Student: The target is an HTH HARE-type domain-containing protein from Bacteroidota.

Target sequence: MVEKREYVKRLGVFLHQNGTTMSITELADHLKRNHFKTDSGADYEGGRGTYGFISTTYDWLVAQGQQAEADSVAKAFTKPDGSYAY

Starting nanobody sequence: QVQLVESGGGLVQPGGSLRLSCAASGITFYPVFAGWYRQAPGKQRELVARSLDATSAYYADSVKGRFTISRDNDKSTVYLQMNSLKPEDTAVYYCNIKWLPLGSDGFADSWGQGTQVTVSS

The predicted pose of the binder on its target:
Amino acid sequence: MVEKREYVKRLGVFLHQNGTTMSITELADHLKRNHFKTDSGADYEGGRGTYGFISTTYDWLVAQGQQAEADSVAKAFTKPDGSYAY
Amino acid sequence: QVQLVESGGGLVQPGGSLRLSCAASGITFYPVFAGWYRQAPGKQRELVARSLDATSAYYADSVKGRFTISRDNDKSTVYLQMNSLKPEDTAVYYCNIKWLPLGSDGFADSWGQGTQVTVSS
């Protein structure tokens, strides 16, 4: 199984390369539909656990020396008001 | 094994409406983008409409306000409602999805065979 941080990295890079963003709600639904679970084993719904997941993914990428990918993740996802979720 | 089948094309008078459907089969995960492109004879294929998931959409300027894309992810189907059709909308319309295969570093494209839309008085 693709590790979920790796998936969100790939998704964030893909969105950035295409000049678009995904809302927190859309990201949660996308993760749920692709059968990713929170660390507690719950589905992602309506943004549940998703803000923390973006933050954790960013920190993981920085620790891996992947700053460009981390920046892409930080700019790929938005709050309901349109600002970046990270 | 992903297959996309378009339907709903045809001949219509200017000002008329058509609803295109794209039914997907063989999908094992949900796409990031689902969209519609069109190609008129002698022209390059152009992006018409693209949706992220269920709610976000991009439209080419030439179709804004007239066309609406929607998705039914439970039915693996993408729709394009085309209103106020003009002769310049005449083209073959192609359904496209873009997705991230699990266990791979890249993304993939899948395309339908196309459905003809002709707007003529």
């Amino acid at each position: 199984m693709v590790e979920k941080r790796e998936y969100v990295k790939r998704l964030g890079v893909f969105l950035h390369q295409n000049g678009t963003t995904m809302s927190i709600t859309e990201l949660a639904d996308h993760l749920k539909r692709n059968h990713f679970k929170t660390d507690s084993g719950a589905d992602y719904e309506g943004g549940r656990g998703t803000y923390g997941f973006i933050s954790t993914t960013y920190d993981w990428l920085v620790a891996q020396g992947q700053q460009a990918e981390a920046d892409s993740v930080a700019k790929a996802f938005t709050k309901p008001d349109g600002s970046y979720a990270y | 094994q992903v297959q996309l089948v378009e339907s709903g094309g045809g001949l219509v008078q200017p000002g008329g409406s058509l609803r295109l459907s794209c039914a997907a089969s063989g999908i094992t995960f949900y796409p990031v983008f689902a969209g519609w492109y069109r190609q008129a004879p002698g022209k390059q294929r152009e992006l018409v409409a693209r949706s992220l998931d269920a709610t976000s959409a991009y439209y080419a300027d030439s179709v804004k306000g007239r066309f609406t894309i929607s998705r039914d992810n439970d039915k693996s189907t993408v729709y394009l409602q085309m209103n106020s059709l003009k002769p310049e909308d005449t083209a073959v319309y192609y359904c496209n999805i873009k997705w991230l295969p699990l266990g791979s570093d890249g993304f993939a494209d899948s395309w339908g065979q196309g459905t003809q839309v002709t707007v003529s008085s």

Every structure and binding outcome discussed here is a computational prediction, not a measurement.

What does the binder mutation p.Asp105Asn do in the first round?

Tutor: It leaves the ranking about the same. In the binder's CDR3 loop, Asp105 sits near the target's similarly charged Glu6, whereas neutral Asn105 just grazes target Arg10. Relieving that repulsion seems to matter little, and the starting sequence remains the working design.

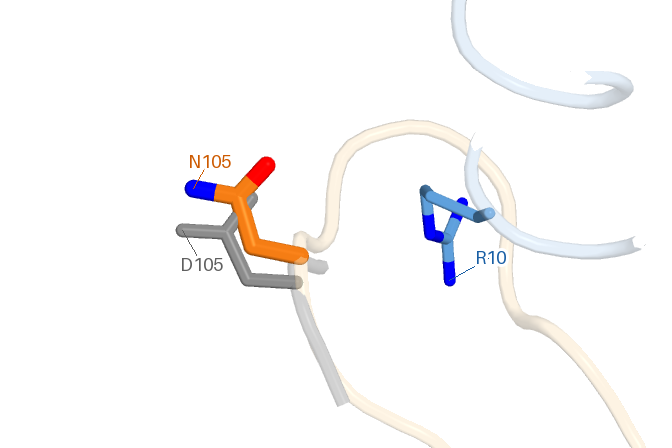
Mutation p.Asp105Asn beside target Arg10, with the old side chain gray, the new one orange and target residues blue. Here and below, any dashes link polar atoms that lie close in one sampled model; the text follows the consensus of the predictions, so the two can differ.

Student: What about p.Phe33Trp, in CDR1?

Tutor: It ranks lower and is dropped. Phe33 rests against target Phe14, Asn18 and Thr20, but tryptophan keeps only Phe14. Although contacts form elsewhere, the larger ring probably fits this patch less well.

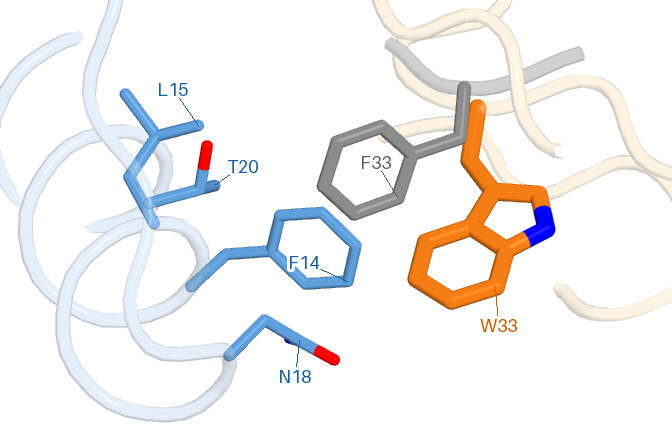
Mutation p.Phe33Trp with target Phe14, Leu15, Asn18 and Thr20.

Student: And p.Ser104Gly, in CDR3?

Tutor: Predicted binding is essentially unchanged, so serine stays. Both residues hydrogen-bond to target Arg10 through their backbone, which suggests the side chain contributes little.

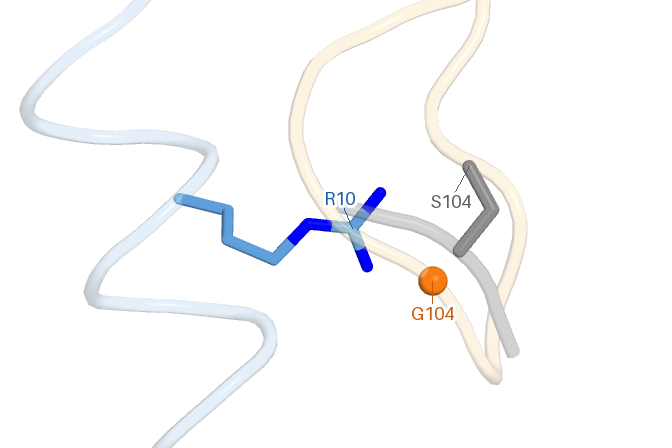
Mutation p.Ser104Gly beside target Arg10.

Student: How does p.Val32Thr fare in CDR1?

Tutor: It is predicted to diminish binding. Val32 nestles against target Leu11 and Phe14, while the variant cannot be placed reliably. Threonine is similar in size, so the likely problem is a hydroxyl on a hydrophobic surface. Valine stays.

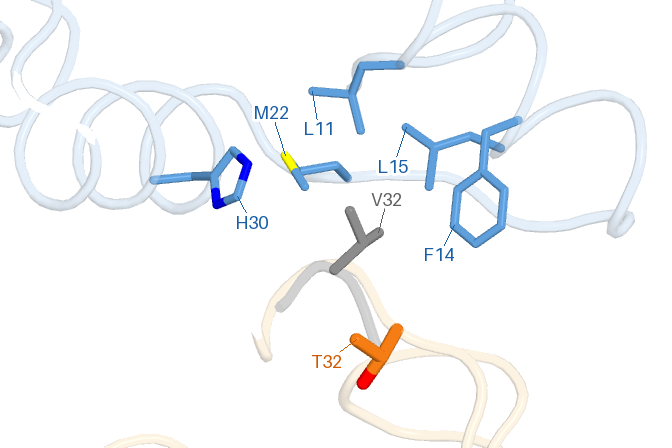
Mutation p.Val32Thr with target Leu11, Phe14 and their neighbors.

Student: Suppose p.Pro31Ile in CDR1 comes with p.Leu52Ala in CDR2?

Tutor: The pair ranks far lower and is discarded. Pro31 only brushes target His30, and Leu52 leans on target Met22; the variant has no dependable pose to compare. Losing proline's rigidity or leucine's bulk could be responsible, but this round cannot separate them.

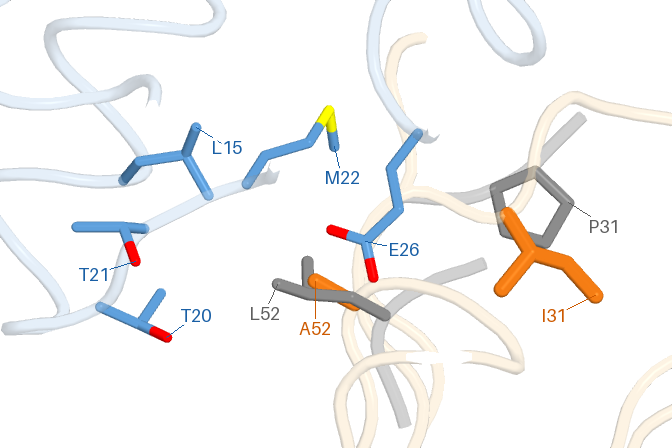
Mutations p.Leu52Ala and p.Pro31Ile with target Leu15, Thr20, Thr21, Met22 and Glu26.

Student: What happens with p.Gly106Asp, in CDR3?

Tutor: It ranks lower, so glycine stays. The Gly106 backbone hydrogen-bonds to target Arg10, which Asp106 hardly reaches despite its opposite charge. Glycine may permit a loop shape that residues with side chains adopt less easily.

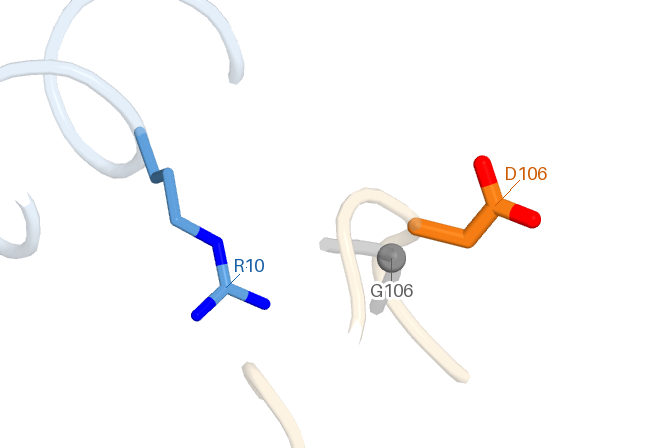
Mutation p.Gly106Asp beside target Arg10.

Student: And p.Gly106Asp together with p.Phe33Ile and, also in CDR3, p.Leu102Arg?

Tutor: That combination is predicted to diminish binding and is set aside. In the working design, Phe33 covers the patch around target Phe14, Leu102 touches target Val2, and Gly106 bonds to target Arg10. The variant's placement is uncertain. Since p.Gly106Asp is unfavorable alone, the other two cannot be judged here.

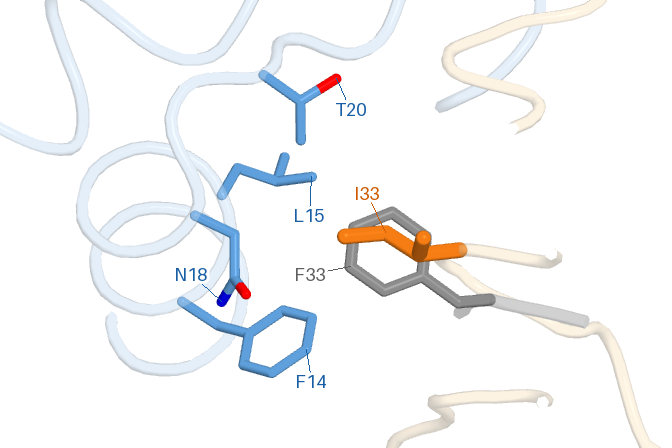
Mutation p.Phe33Ile with target Phe14, Leu15, Asn18 and Thr20.

Student: What comes of p.Tyr30Ser in CDR1, with p.Leu52Thr and p.Asp105Asn?

Tutor: Together they are predicted to boost binding, and all three enter the working design. Ser30 still lies against target Arg33, though without Tyr30's backbone hydrogen bond to target Asn34. Position 52 trades packing on target Met22 for a hydrogen bond to the backbone of target Thr21, a suitable partner for threonine's hydroxyl. Asn105 again removes the like charge near target Glu6. That made little difference alone, so positions 30 and 52 are likelier contributors, though neither is isolated.

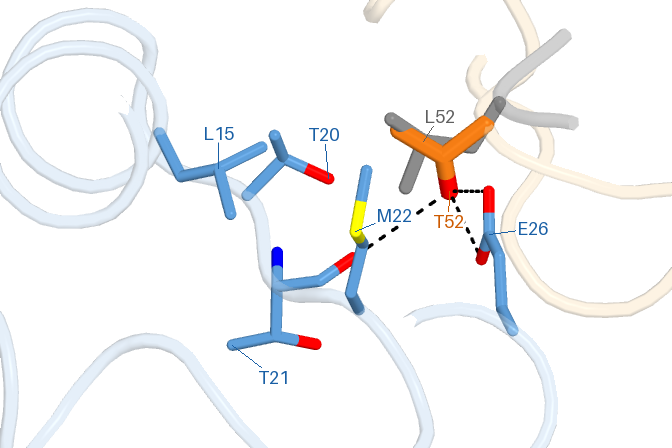
Mutation p.Leu52Thr with target Thr21, Met22 and their neighbors.

Student: How about p.Arg50Gln and p.Ser56Tyr in CDR2, plus p.Leu100Gln in CDR3?

Tutor: This variant ranks far lower and is not kept. Arg50 and Ser56 only skim target Asn18 and Thr21, respectively, while Leu100 packs against target Tyr7, Arg10 and Leu11. No trustworthy pose emerges afterward. Making that leucine polar is a plausible cause, but the CDR2 mutations may share the blame.

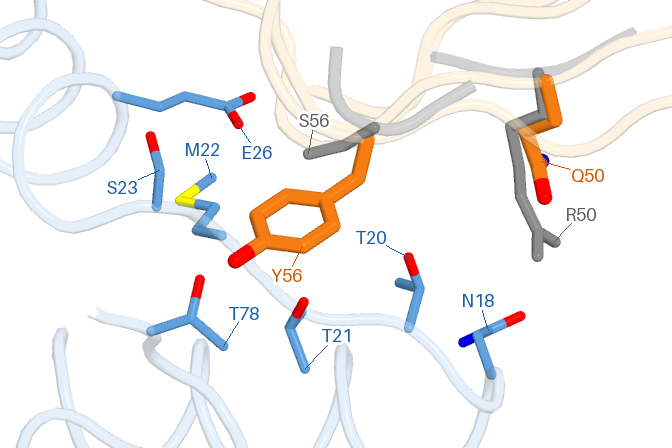
Mutations p.Ser56Tyr and p.Arg50Gln, laid onto the earlier pose, with target Asn18, Thr21 and their neighbors.

Student: What does p.Ala54Gly do in CDR2?

Tutor: It ranks higher and joins the working design. Ala54 has no consistent target contact and Gly54 merely grazes target Glu26, but the surroundings shift. Binder Ser30 gains a hydrogen bond to target Arg33, and binder Asp53 leaves target Glu26 to pack and hydrogen-bond with target His30. Meanwhile, binder Thr52 loses its bond to target Thr21, and framework Asp74 its salt bridge to target Arg33. Glycine's flexibility may let the loop settle more favorably.

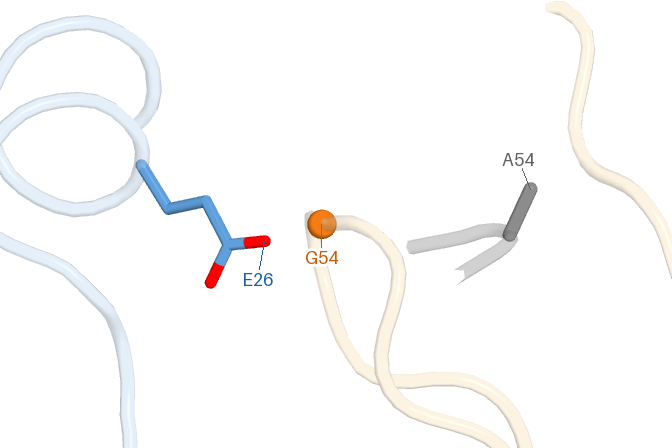
Mutation p.Ala54Gly near target Glu26, with the old binder laid onto the variant's pose.

Student: And p.Gly106Tyr?

Tutor: It is predicted to diminish binding, so Gly106 remains. Both residues make the backbone hydrogen bond to target Arg10, so the contacts do not explain the drop. As with aspartate, a side chain here may strain the loop.

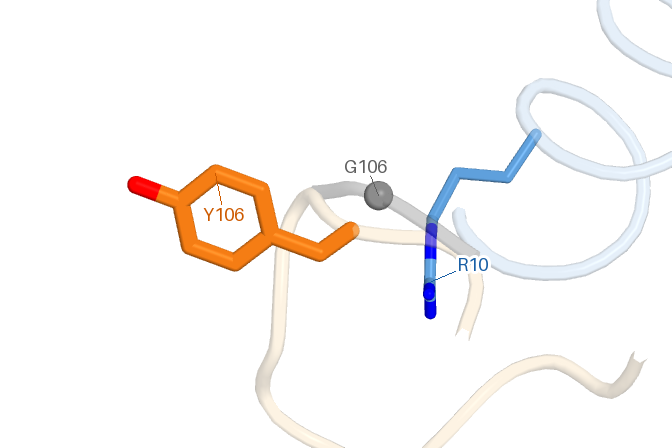
Mutation p.Gly106Tyr beside target Arg10.

Student: What if p.Phe33Tyr, p.Arg50Met and p.Leu100Asn come together?

Tutor: They rank far lower, and none is retained. Beforehand, Phe33 and Leu100 both press on target Phe14 and its surroundings, while Arg50 brushes target Asn18. Afterward, the pose is too uncertain to read. Adding polar groups at two hydrophobic contacts could be costly, although no single mutation is isolated.

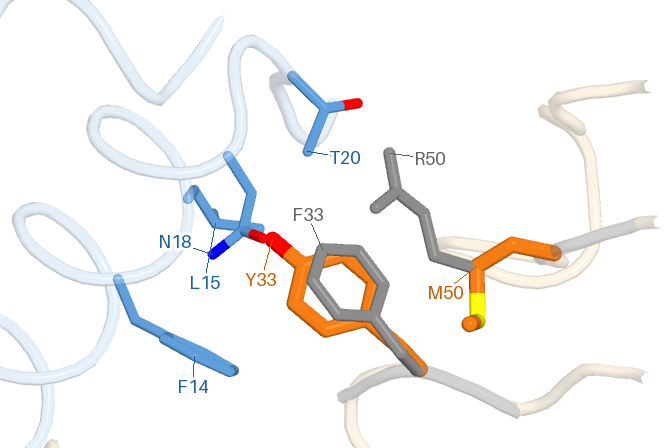
Mutations p.Phe33Tyr and p.Arg50Met, laid onto the earlier pose, with target Phe14, Leu15, Asn18 and Thr20.

Student: How do p.Asp53Ser in CDR2 and p.Phe107Ala in CDR3 fare?

Tutor: They are predicted to boost binding, and both are carried forward. Asp53 gives up its contacts with target His30 and a salt bridge to target Arg33, leaving Ser53 lightly touching target Glu26. That arginine pairs with binder Asp74 again and loses its hydrogen bond to binder Ser30. Ala107 still meets target Phe14, so the binder's ring there appears dispensable. The contacts do not reveal which mutation drives the gain.

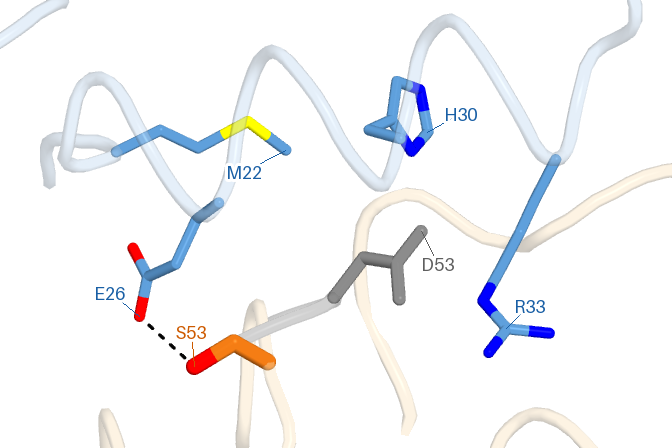
Mutation p.Asp53Ser with target Met22, Glu26, His30 and Arg33.

Student: What about the reversion p.Asn105Asp?

Tutor: It ranks about level, and Asn105 stays. Either residue makes only glancing contact with target Arg10, supporting the idea that charge matters little here.

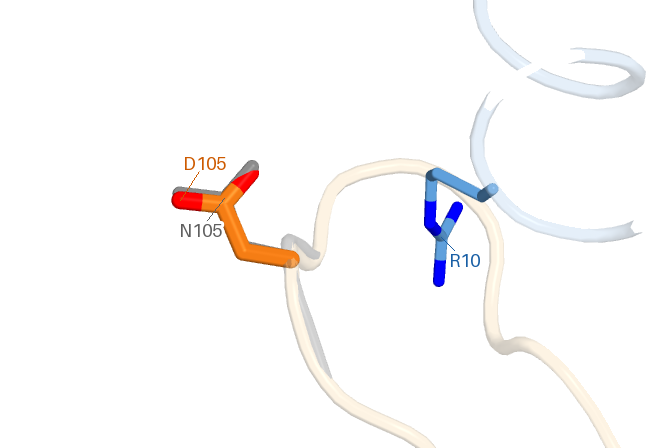
Mutation p.Asn105Asp beside target Arg10.

Student: And p.Ser53Ala with the CDR3 mutations p.Pro101Thr and p.Leu102Phe?

Tutor: The trio ranks lower and is dropped. Ala53 grazes target Glu26 as serine does, and Thr101 preserves proline's backbone hydrogen bond to target Arg10. Leu102, which now lies against target Tyr7, gives way to a phenylalanine on target Val2. That shift or a loop loosened by losing proline might explain the result.

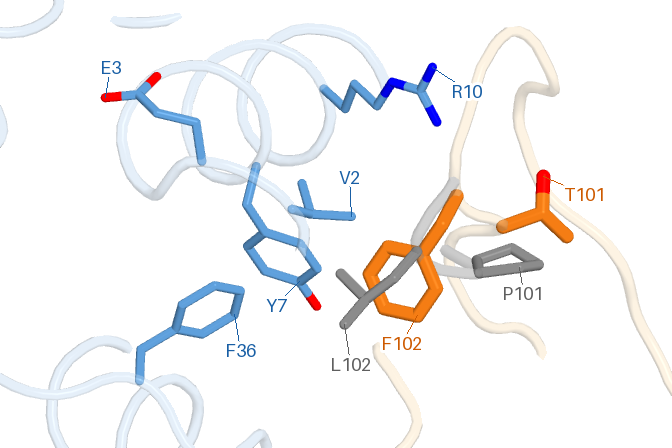
Mutations p.Leu102Phe and p.Pro101Thr with target Val2, Glu3, Tyr7, Arg10 and Phe36.

Student: What does p.Ser53Tyr do alone?

Tutor: Predicted binding holds about steady, so serine remains. Tyrosine spreads over target Met22, Glu26 and His30, where serine scarcely reaches Glu26. There seems to be room for a ring, but more contact need not improve a design.

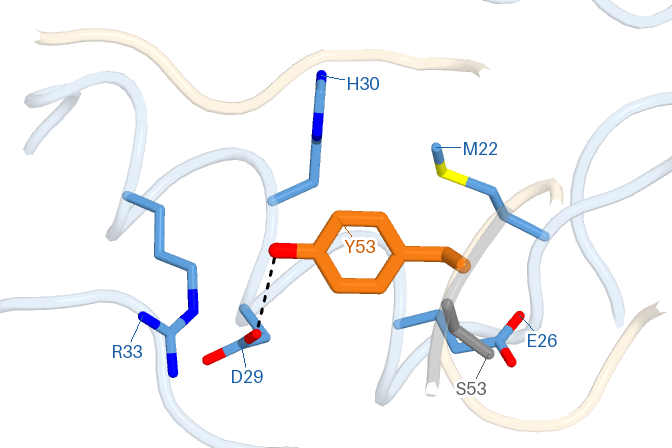
Mutation p.Ser53Tyr with target Met22, Glu26, Asp29, His30 and Arg33.

Student: How about p.Val32Asn with p.Pro101Gln?

Tutor: They are predicted to diminish binding sharply and are rejected. Val32 sits on target Leu11 and Phe14, and Pro101 bonds to target Arg10 through its backbone, but the variant finds no convincing pose. As with threonine, polarity at position 32 is a suspect, though replacing proline may also contribute.

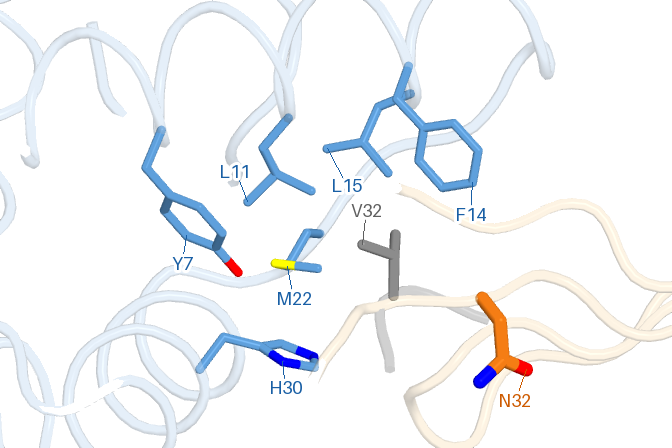
Mutation p.Val32Asn with target Leu11, Phe14 and their neighbors.

Student: What follows from p.Phe33Glu, p.Leu102Arg and p.Gly106Asp?

Tutor: The variant ranks far lower, leaving the working design unchanged. Phe33 contacts target Phe14, Leu15, Asn18 and Thr20, whereas Glu33 keeps only Phe14. Arg102 exchanges leucine's contact with target Tyr7 for a salt bridge to Glu3, a hydrogen bond to the Asn34 backbone and packing on Phe36, all on the target. Asp106 retains the backbone bond to target Arg10 this time. Binder Thr52 gains contacts with target Thr20, but binder Arg50 and Leu100 lose their links to target Asn18 and Phe14, respectively. The new polar contacts apparently cannot offset the lost packing and the loss of glycine.

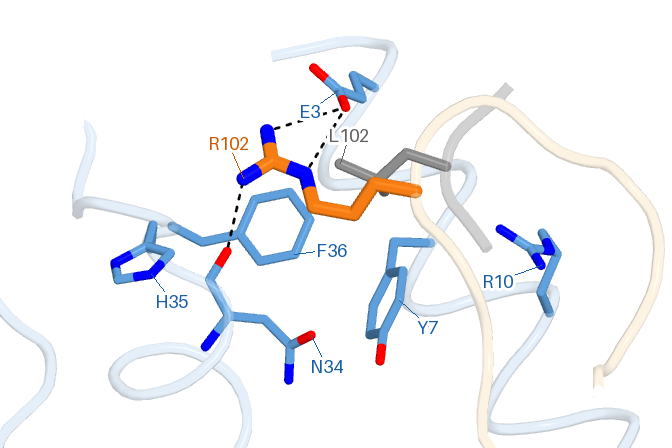
Mutation p.Leu102Arg with target Glu3, Tyr7, Asn34, Phe36 and their neighbors.

Student: And p.Ser30Ile with p.Thr55Ile, the latter in CDR2?

Tutor: They rank lower and are not adopted. Ile30 matches serine's current contacts, packing against target Arg33 and bonding through its backbone to target Asn34. Position 55 just skims target Glu26 either way. The contacts leave this drop unexplained.

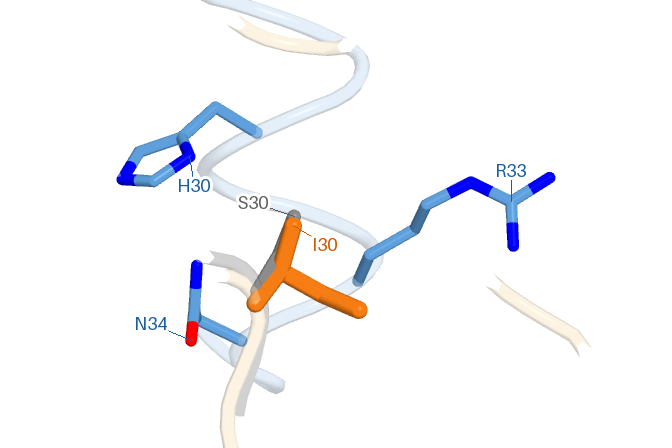
Mutation p.Ser30Ile with target His30, Arg33 and Asn34.

Student: Which design is best overall?

Tutor: The one carrying p.Tyr30Ser, p.Leu52Thr, p.Asp53Ser, p.Ala54Gly, p.Asp105Asn and p.Phe107Ala, numbered sequentially along the chain rather than by an antibody scheme. It ranks far higher than the start, and its interface is predicted with moderate confidence.

Final sequence: QVQLVESGGGLVQPGGSLRLSCAASGITFSPVFAGWYRQAPGKQRELVARSTSGTSAYYADSVKGRFTISRDNDKSTVYLQMNSLKPEDTAVYYCNIKWLPLGSNGAADSWGQGTQVTVSS

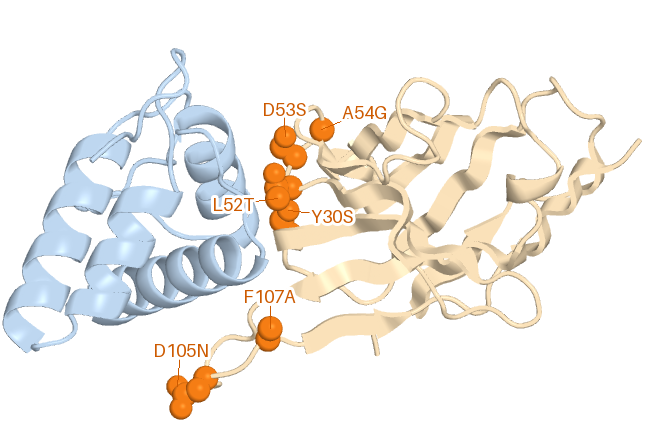
The final complex, with the target pale blue, the binder pale orange and side chains differing from the start as orange spheres.

Student: So what does this target want from a binder?

Tutor: The predictions favor hydrophobic side chains against the target helix bearing Tyr7, Leu11, Phe14 and Leu15. On the binder, that means a compact valine at 32, phenylalanine at 33 and leucines at 100 and 102, although the evidence for the leucines comes only from combined mutations. Lys98 and Ala107 add packing on target Phe14.

They also favor a CDR3 that holds target Arg10 through the backbone of binder residues 101, 104 and 106, with glycine at 106 and possibly proline at 101. Nearby, binder Ser30, Asn73 and the acidic Asp74 engage target Arg33. Glycine is preferred at binder position 54, and smaller residues at 30, 52, 53 and 107 do well in combination. Position 53 also tolerates tyrosine, 104 glycine, and 105 either aspartate or asparagine.

The predictions argue against polar replacements at binder positions 32, 33 and 100, a larger ring at 33, and aspartate or tyrosine at 106. Above all, they discourage trading the central hydrophobic packing for extra contacts elsewhere.